# Antibody edits against PTS ascorbate transporter subunit IIB

Target, from Aerococcus christensenii: MLKIVAACGNGMGSSLMVKLKIESVCQEMGIDAHIDHMSIGDAKNVYRNYDIIICSQALLHNFSQLENIKVIGLRNLLSTEEIKEKFIENDIK

Starting antibody Fv, numbered sequentially along each chain: VH: EVQLQESGPSLVKPSQTLSLTCSVTGDSIRRGEWNWIRKFPGNKLEYMGYISYNGETSYNPSLESRISITRDTSKNQYYLQLNSVTTEDTATYFCARLSRLSRTGYWGQGTTLTVSS VL: QAVVTQESALTTSPGETVTLTCRSSTGAVTDNFYTNWVQEKPDHLFTGLIGGKNRRIPGVPARFSGSLIGDKAALTITGAQTEDEAIYFCALLYGKRWVFGGGTKLTVL

Structure prediction before any mutation:
């Protein structure tokens, strides 16, 4: 089972909505995954528990020092089409 | 059905450049990461490196000064170049998919390359 | 330099359960490691069995499973068959580089 975390900027409620969109894409694609959501700071502290971090493309630099984790940046956090495109290009199955 | 097939010369002289092609069918090299692996006499495997869907490469540090991995997405092929070969580069060379976030494990049939004068 | 260590040889019988192990020189193989298990049959016929974090590759028989046992990665064959006689390699991911073990020759008598 893949472990995915949606990470969002401080004070943003959008991480839950991004989580829900990721869940929808995983169900559509038949991906067995567990999806959490949290702040950027929390995600950096617990990233070792995850396979994938998903965040806004503008916030990718927050994770540049991490190893052994895939970090995906989205231009539109609520776009199931963009999430699906990123999963396909990164061969997430 | 995904298939990977290596092609290239079977003999190369010391100090020359080794060049191999991996032809991919049943999948697109515009997705995921595409690897080169070699097997030495004595059954030792060495990971050489990859080229990813966006053209980024990563190489085994032991080879970094001599290795180049490239691709041609229009032909769905990716390539290995190894410069300044010695007899220690004699091996069977494989193109392959290793699995990290996917569930893929396709290997080519391998091509044996001998470095000899 | 990370070294990945496997048993050089194991012998089992048809119907038995056998476990192959994969050890990292850098410490315990934890659930943060990505692992590949591959089978080699003659002539250089490599087939991926287990990848990622113990995920069976589609088409691989259900008797093959990956796990963590103690501080090692493990491949278990539950109910070994004569066609399982092969060399089995593990690979562990360190940063962006895979490191292969020396391989385990499994004999099925």
């Amino acid at each position: 089972m893949l472990k995915i975390v949606a990470a969002c900027g401080n004070g943003m409620g959008s991480s839950l909505m991004v989580k829900l969109k990721i869940e929808s894409v995983c169900q559509e694609m038949g991906i067995d995954a567990h999806i959490d959501h949290m702040s950027i700071g929390d995600a950096k502290n617990v990233y070792r528990n995850y396979d994938i971090i998903i965040c806004s493309q503008a916030l990718l630099h927050n994770f540049s020092q991490l190893e052994n984790i895939k970090v995906i940046g989205l231009r539109n956090l609520l776009s199931t089409e963009e999430i699906k495109e990123k999963f396909i290009e990164n061969d997430i199955k | 059905e995904v298939q990977l097939q290596e092609s290239g010369p079977s003999l190369v002289k010391p100090s020359q450049t080794l060049s191999l092609t991996c032809s991919v069918t049943g999948d697109s090299i515009r997705r995921g990461e595409w690897n080169w692996i070699r097997k030495f006499p004595g059954n030792k495997l060495e990971y050489m490196g990859y080229i990813s869907y966006n053209g980024e490469t990563s190489y085994n540090p032991s080879l970094e000064s001599r290795i180049s991995i490239t691709r041609d997405t229009s032909k769905n092929q990716y390539y290995l170049q190894l410069n300044s070969v010695t007899t220690e580069d004699t091996a069977t060379y494989f193109c392959a998919r290793l699995s990290r976030l996917s569930r893929t494990g396709y290997w080519g049939q391998g091509t044996t390359l001998t470095v000899s004068s | 330099q990370a070294v990945v260590t496997q048993e050089s040889a194991l012998t089992t019988s048809p119907g038995e359960t056998v476990t192959l192990t994969c050890r990292s020189s850098t410490g315990a193989v934890t659930d943060n490691f990505y692992t590949n298990w591959v089978q080699e049959k003659p002539d250089h016929l490599f087939t991926g069995l287990i990848g990622g974090k113990n995920r069976r590759i589609p088409g691989v028989p259900a008797r093959f499973s990956g796990s963590l046992i103690g501080d090692k990665a493990a491949l278990t064959i539950t109910g070994a068959q004569t066609e399982d006689e092969a060399i089995y390699f593990c690979a562990l991911l360190y940063g962006k580089r895979w490191v292969f073990g020396g391989g385990t020759k499994l004999t099925v008598l």

Every structure and binding effect here comes from computation, not experiment.

## Variant 1

True or false: light-chain Thr30→Ala/Ile57→Phe would favor binding over the starting design.

Prediction: False; it would disfavor binding. Neither position touches the target steadily, before or after, so the cause may be indirect. Light-chain Arg55 loses its hydrogen bond to the target's Lys93 backbone.

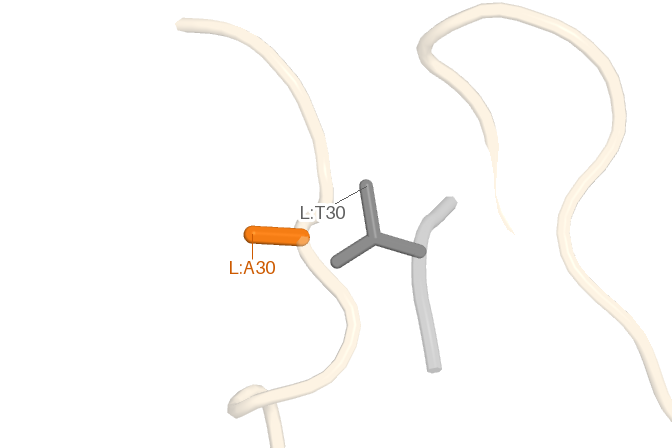
Light-chain Thr30→Ala, with no target residue near enough to draw; close-ups show old side chains gray, new ones orange and target residues blue. Here and below, any dashes link polar atoms that lie close in one sampled model; the description keeps to bonds found in a majority of the models.

## Variant 2

Does heavy-chain Gly32→Leu/light-chain Lys53→Arg gain or lose affinity against the current lead?

Prediction: It loses a great deal, and no reliable pose emerges. Heavy-chain Gly32 had a backbone hydrogen bond with target Glu89, and light-chain Lys53 a salt bridge with target Asp51. Arginine keeps the charge, but its broader tip may fit poorly.

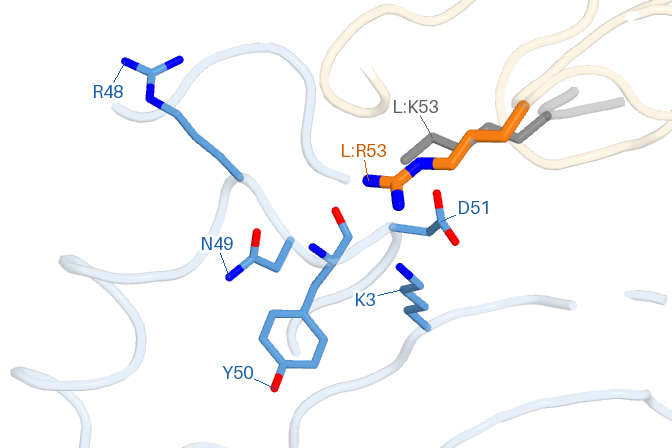
Light-chain Lys53→Arg near target Arg48, Tyr50 and Asp51.

## Variant 3

Could heavy-chain Gly32→Lys/Tyr53→Phe weaken the interaction?

Prediction: Unlikely; it should stay similar, and the lead stands. Lys32 keeps the backbone bond to target Glu89 and adds contact with target Asp91, so this position has room for a side chain. Phe53 gives up the hydrogen bond to Glu89 but still rests against it and target Asn90.

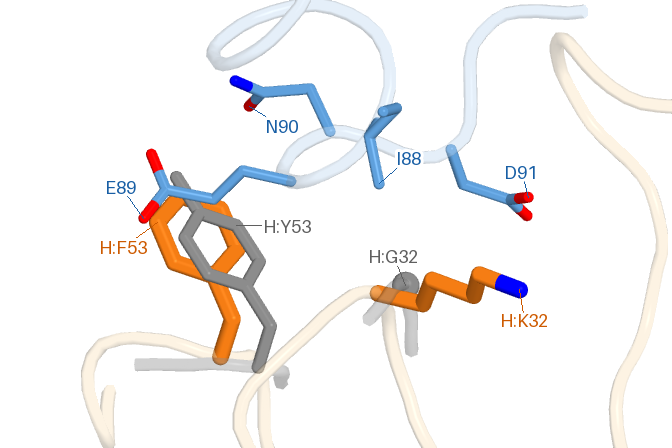
Heavy-chain Gly32→Lys/Tyr53→Phe beside target Glu89, Asn90 and Asp91.

## Variant 4

Is heavy-chain Arg100→Leu/light-chain Leu93→Asp expected to keep, gain or lose binding?

Prediction: Likely to lose much of it, with no dependable placement on the target. Both original CDR3 residues only graze the target around Asn68, so their contacts do not explain the drop.

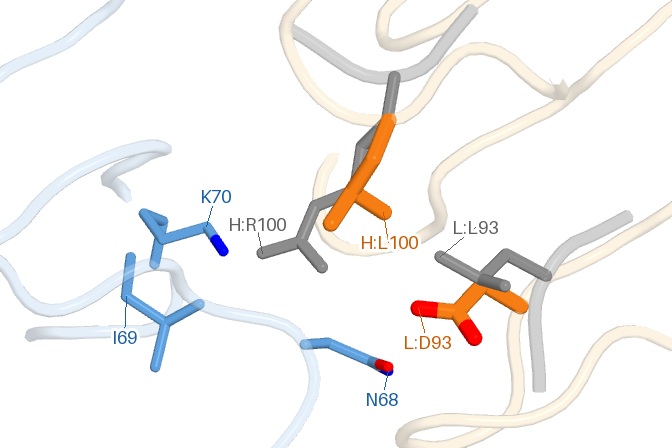
Heavy-chain Arg100→Leu/light-chain Leu93→Asp near target Asn68, Ile69 and Lys70.

## Variant 5

Should I prioritize heavy-chain Leu101→Gln/Ser102→Arg?

Prediction: No; modelled binding falls sharply and the pose becomes uncertain. In the lead's CDR-H3, Leu101 nestles against target Ile52, Lys70 and Ile92, while Ser102 hydrogen-bonds to target Asp91. Polar glutamine may suit that greasy patch poorly, or arginine may crowd the serine's site.

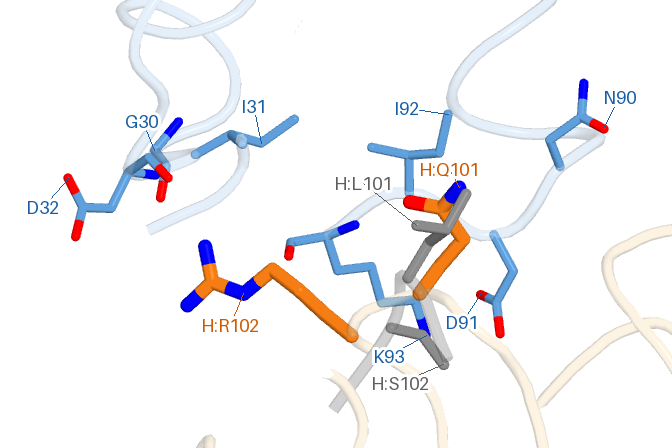
Heavy-chain Leu101→Gln/Ser102→Arg, laid onto the earlier pose, near target Asp91, Ile92 and Lys93.

## Variant 6

Would you expect heavy-chain Ser102→Gly/light-chain Lys53→Arg to help engage the target?

Prediction: No, it should greatly hinder engagement; no convincing complex forms. Glycine removes the hydroxyl that bonded to target Asp91, and arginine again replaces the lysine paired with target Asp51. Two failures cast suspicion on Lys53→Arg, though neither tests it alone.

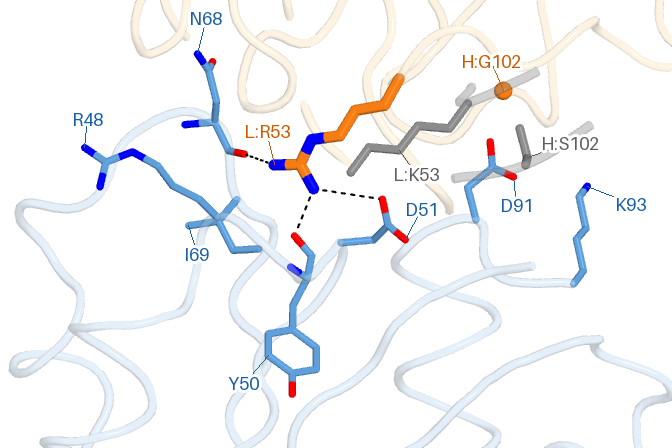
Heavy-chain Ser102→Gly/light-chain Lys53→Arg with target Asp51 and Asp91.

## Variant 7

True or false: light-chain Arg55→Lys/Leu93→Met would favor binding.

Prediction: False; it would strongly disfavor binding, leaving the pose unresolved. Arg55, in CDR-L2, lay against target Leu2 and bonded to the target's Lys93 backbone, which shorter lysine may not manage. Light-chain Leu93 only brushed target Asn68, but its replacement could also contribute.

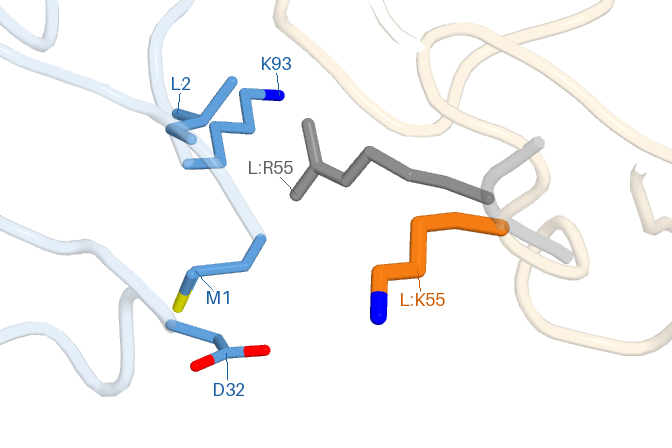
Light-chain Arg55→Lys near target Leu2 and Lys93.

## Variant 8

Does light-chain Thr30→Ala/Asn32→Gly gain or lose affinity?

Prediction: It gains affinity and becomes the current lead. In CDR-L1, Asn32 pressed against target Arg48, whereas Gly32 and Ala30 only skim it. Light-chain Asp31 now forms a salt bridge with Arg48, perhaps because the trimmed loop gives it room. The gain comes despite light-chain Lys53 losing its salt bridge to target Asp51.

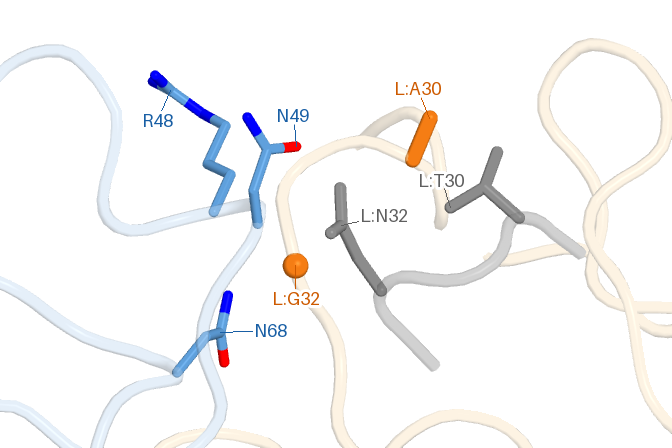
Light-chain Thr30→Ala/Asn32→Gly near target Arg48 and Asn68.

## Variant 9

Could light-chain Gly32→Asn/Phe33→Tyr weaken the interaction?

Prediction: Yes, it likely does. Asn32 only grazes target Arg48, and both positions lose their light contact with target Asn68. Light-chain Lys53 regains its salt bridge, but heavy-chain Tyr53 loses its bond to target Glu89. Added polar groups may suit this stretch of CDR-L1 poorly.

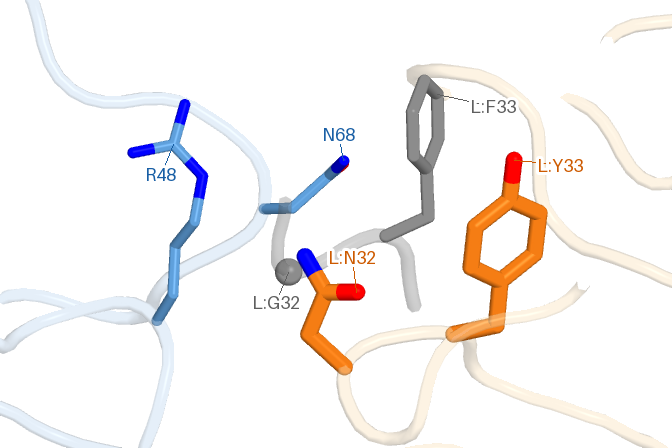
Light-chain Gly32→Asn/Phe33→Tyr near target Arg48 and Asn68.

## Variant 10

Is light-chain Tyr34→His/Gly95→His expected to keep, gain or lose binding?

Prediction: Likely to lose heavily. Tyr34 bonded to the target backbone at Asp51 and Lys70 and lay against target Asn68 and Ile69; the smaller His34 only leans on Asp51. His95 bonds to target Glu67 and Asn68, where glycine made little contact, but this apparently cannot compensate. The salt bridge to target Arg48 also disappears.

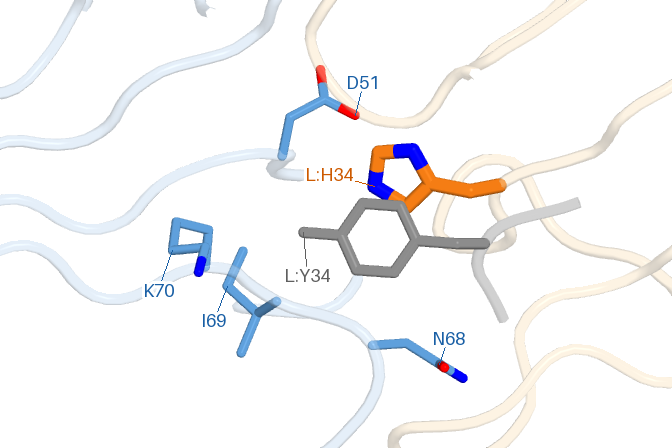
Light-chain Tyr34→His beside target Asp51, Asn68, Ile69 and Lys70.

## Variant 11

Should I prioritize heavy-chain Asn54→Asp/light-chain Leu93→Trp?

Prediction: Yes; computed binding rises, making this the current lead. Heavy-chain position 54 has no stable target contact either way, and Trp93 merely brushes target Glu67 as well as the Asn68 that leucine reached. These contacts leave the gain unexplained.

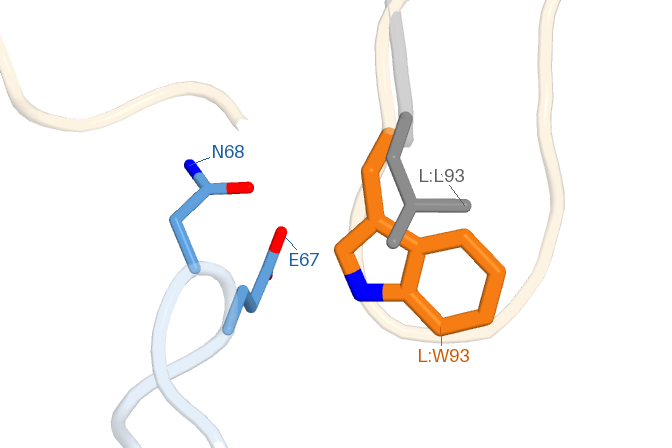
Light-chain Leu93→Trp near target Glu67 and Asn68.

## Variant 12

Would you expect light-chain Phe33→Gln/Lys53→Leu to help engagement?

Prediction: No, it should hinder it severely, and no trustworthy pose remains. Lys53 was hydrogen-bonding to the target backbone at Arg48 and Tyr50, which leucine's side chain cannot do. Phe33 only grazed target Asn68, though losing its ring may also matter.

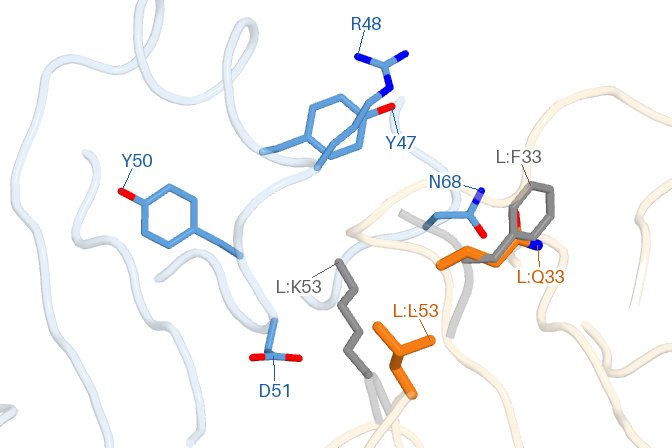
Light-chain Phe33→Gln/Lys53→Leu, laid onto the earlier pose, near target Arg48, Tyr50 and Asn68.

## Variant 13

True or false: heavy-chain Tyr53→Asn/light-chain Arg55→Gln would favor binding.

Prediction: False; binding would suffer greatly. Asn53 trades tyrosine's hydrogen bond with target Glu89 for one with target Asn90. Gln55 loses arginine's hold on target Leu2 and Lys93, and heavy-chain Leu101 slips off target Ile52. Together with variant 7, this suggests light-chain position 55 needs arginine's reach.

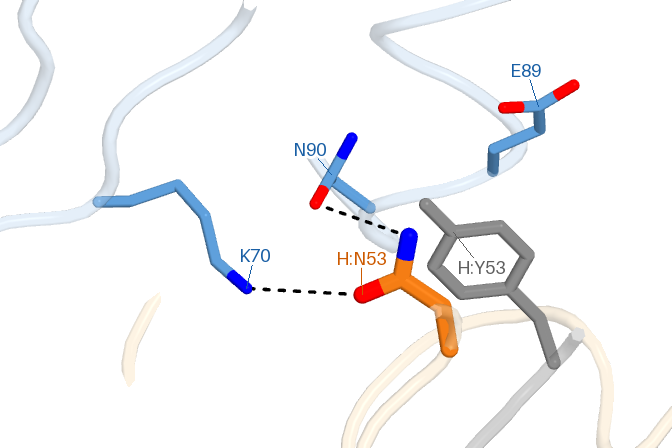
Heavy-chain Tyr53→Asn near target Glu89 and Asn90.

## Variant 14

Does heavy-chain Asp27→Ser/light-chain Gly32→Val gain or lose affinity?

Prediction: It gains affinity and takes over as the current lead. Ser27 removes a negative charge near target Asp91, plausibly easing repulsion. Val32 barely reaches target Asn68, but its neighbors engage more: light-chain Phe33 settles against target Tyr47 and Arg48, and light-chain Asp31 adds a backbone bond to Asn68. Branched valine may steady the loop, though either edit could drive the gain.

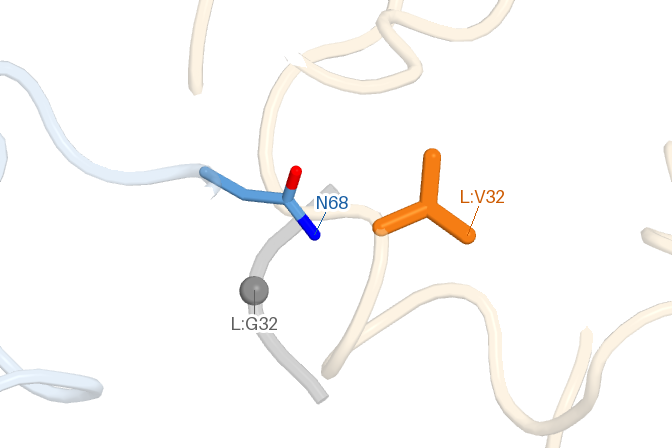
Light-chain Gly32→Val near target Asn68, with the old binder laid onto the new pose.

## Variant 15

Could light-chain Val32→Tyr/Phe33→Ile weaken the interaction?

Prediction: Yes, probably by a lot. Tyr32 gains a hydrogen bond to target Arg48, but light-chain Asp31 loses both its salt bridge there and its bond to target Asn68. Phe33 spanned target Tyr47, Arg48, Asn68 and Ile69; Ile33 only skims Asn68, suggesting this surface suits a flat ring.

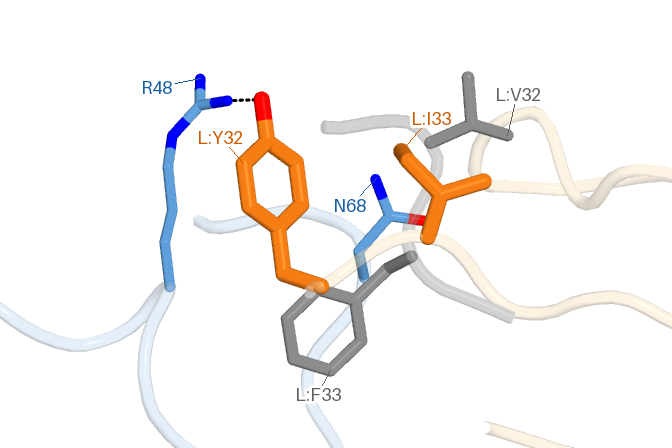
Light-chain Val32→Tyr/Phe33→Ile near target Arg48 and Asn68, with the old binder laid onto the new pose.

## What this target wants

Variant 14 is the best overall, with a confidently modelled interface and far better predicted binding than the start. It carries heavy-chain Asp27→Ser/Asn54→Asp and light-chain Thr30→Ala/Asn32→Val/Leu93→Trp.

Final sequence: VH: EVQLQESGPSLVKPSQTLSLTCSVTGSSIRRGEWNWIRKFPGNKLEYMGYISYDGETSYNPSLESRISITRDTSKNQYYLQLNSVTTEDTATYFCARLSRLSRTGYWGQGTTLTVSS VL: QAVVTQESALTTSPGETVTLTCRSSTGAVADVFYTNWVQEKPDHLFTGLIGGKNRRIPGVPARFSGSLIGDKAALTITGAQTEDEAIYFCALWYGKRWVFGGGTKLTVL

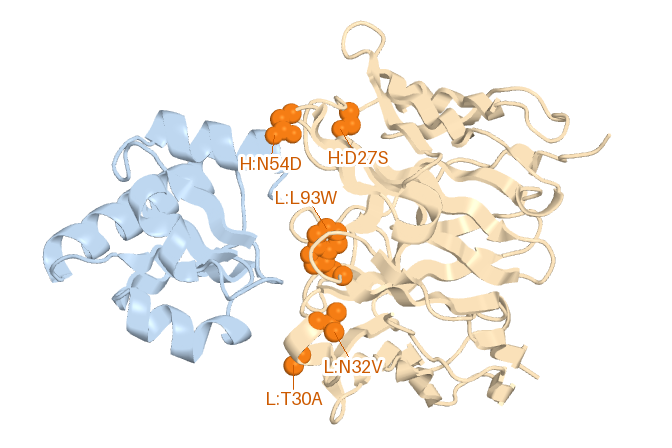
The final complex, with the target pale blue, the binder pale orange and side chains that differ from the start as orange spheres.

Because the edits come in pairs, individual preferences are inferences. On the heavy chain, the predictions favor hydrophobic Leu101 against target Ile52 and Ile92, an aromatic residue at 53 against target Glu89, and Arg31, Arg97 and small Ser102 around target Asp91.

On the light chain, they favor acidic Asp31 opposite target Arg48, a compact residue such as valine at 32, and the rings of Phe33 and Tyr34 around target Ile69. Tyr34, Lys53 and Arg55 supply hydrogen bonds to the target's backbone.

The predictions argue against negative charge near target Asp91, shrinking the light-chain rings, and replacing light-chain Lys53 or Arg55, even with the same charge. They also disfavor gaining a new hydrogen bond at the cost of established packing and salt bridges.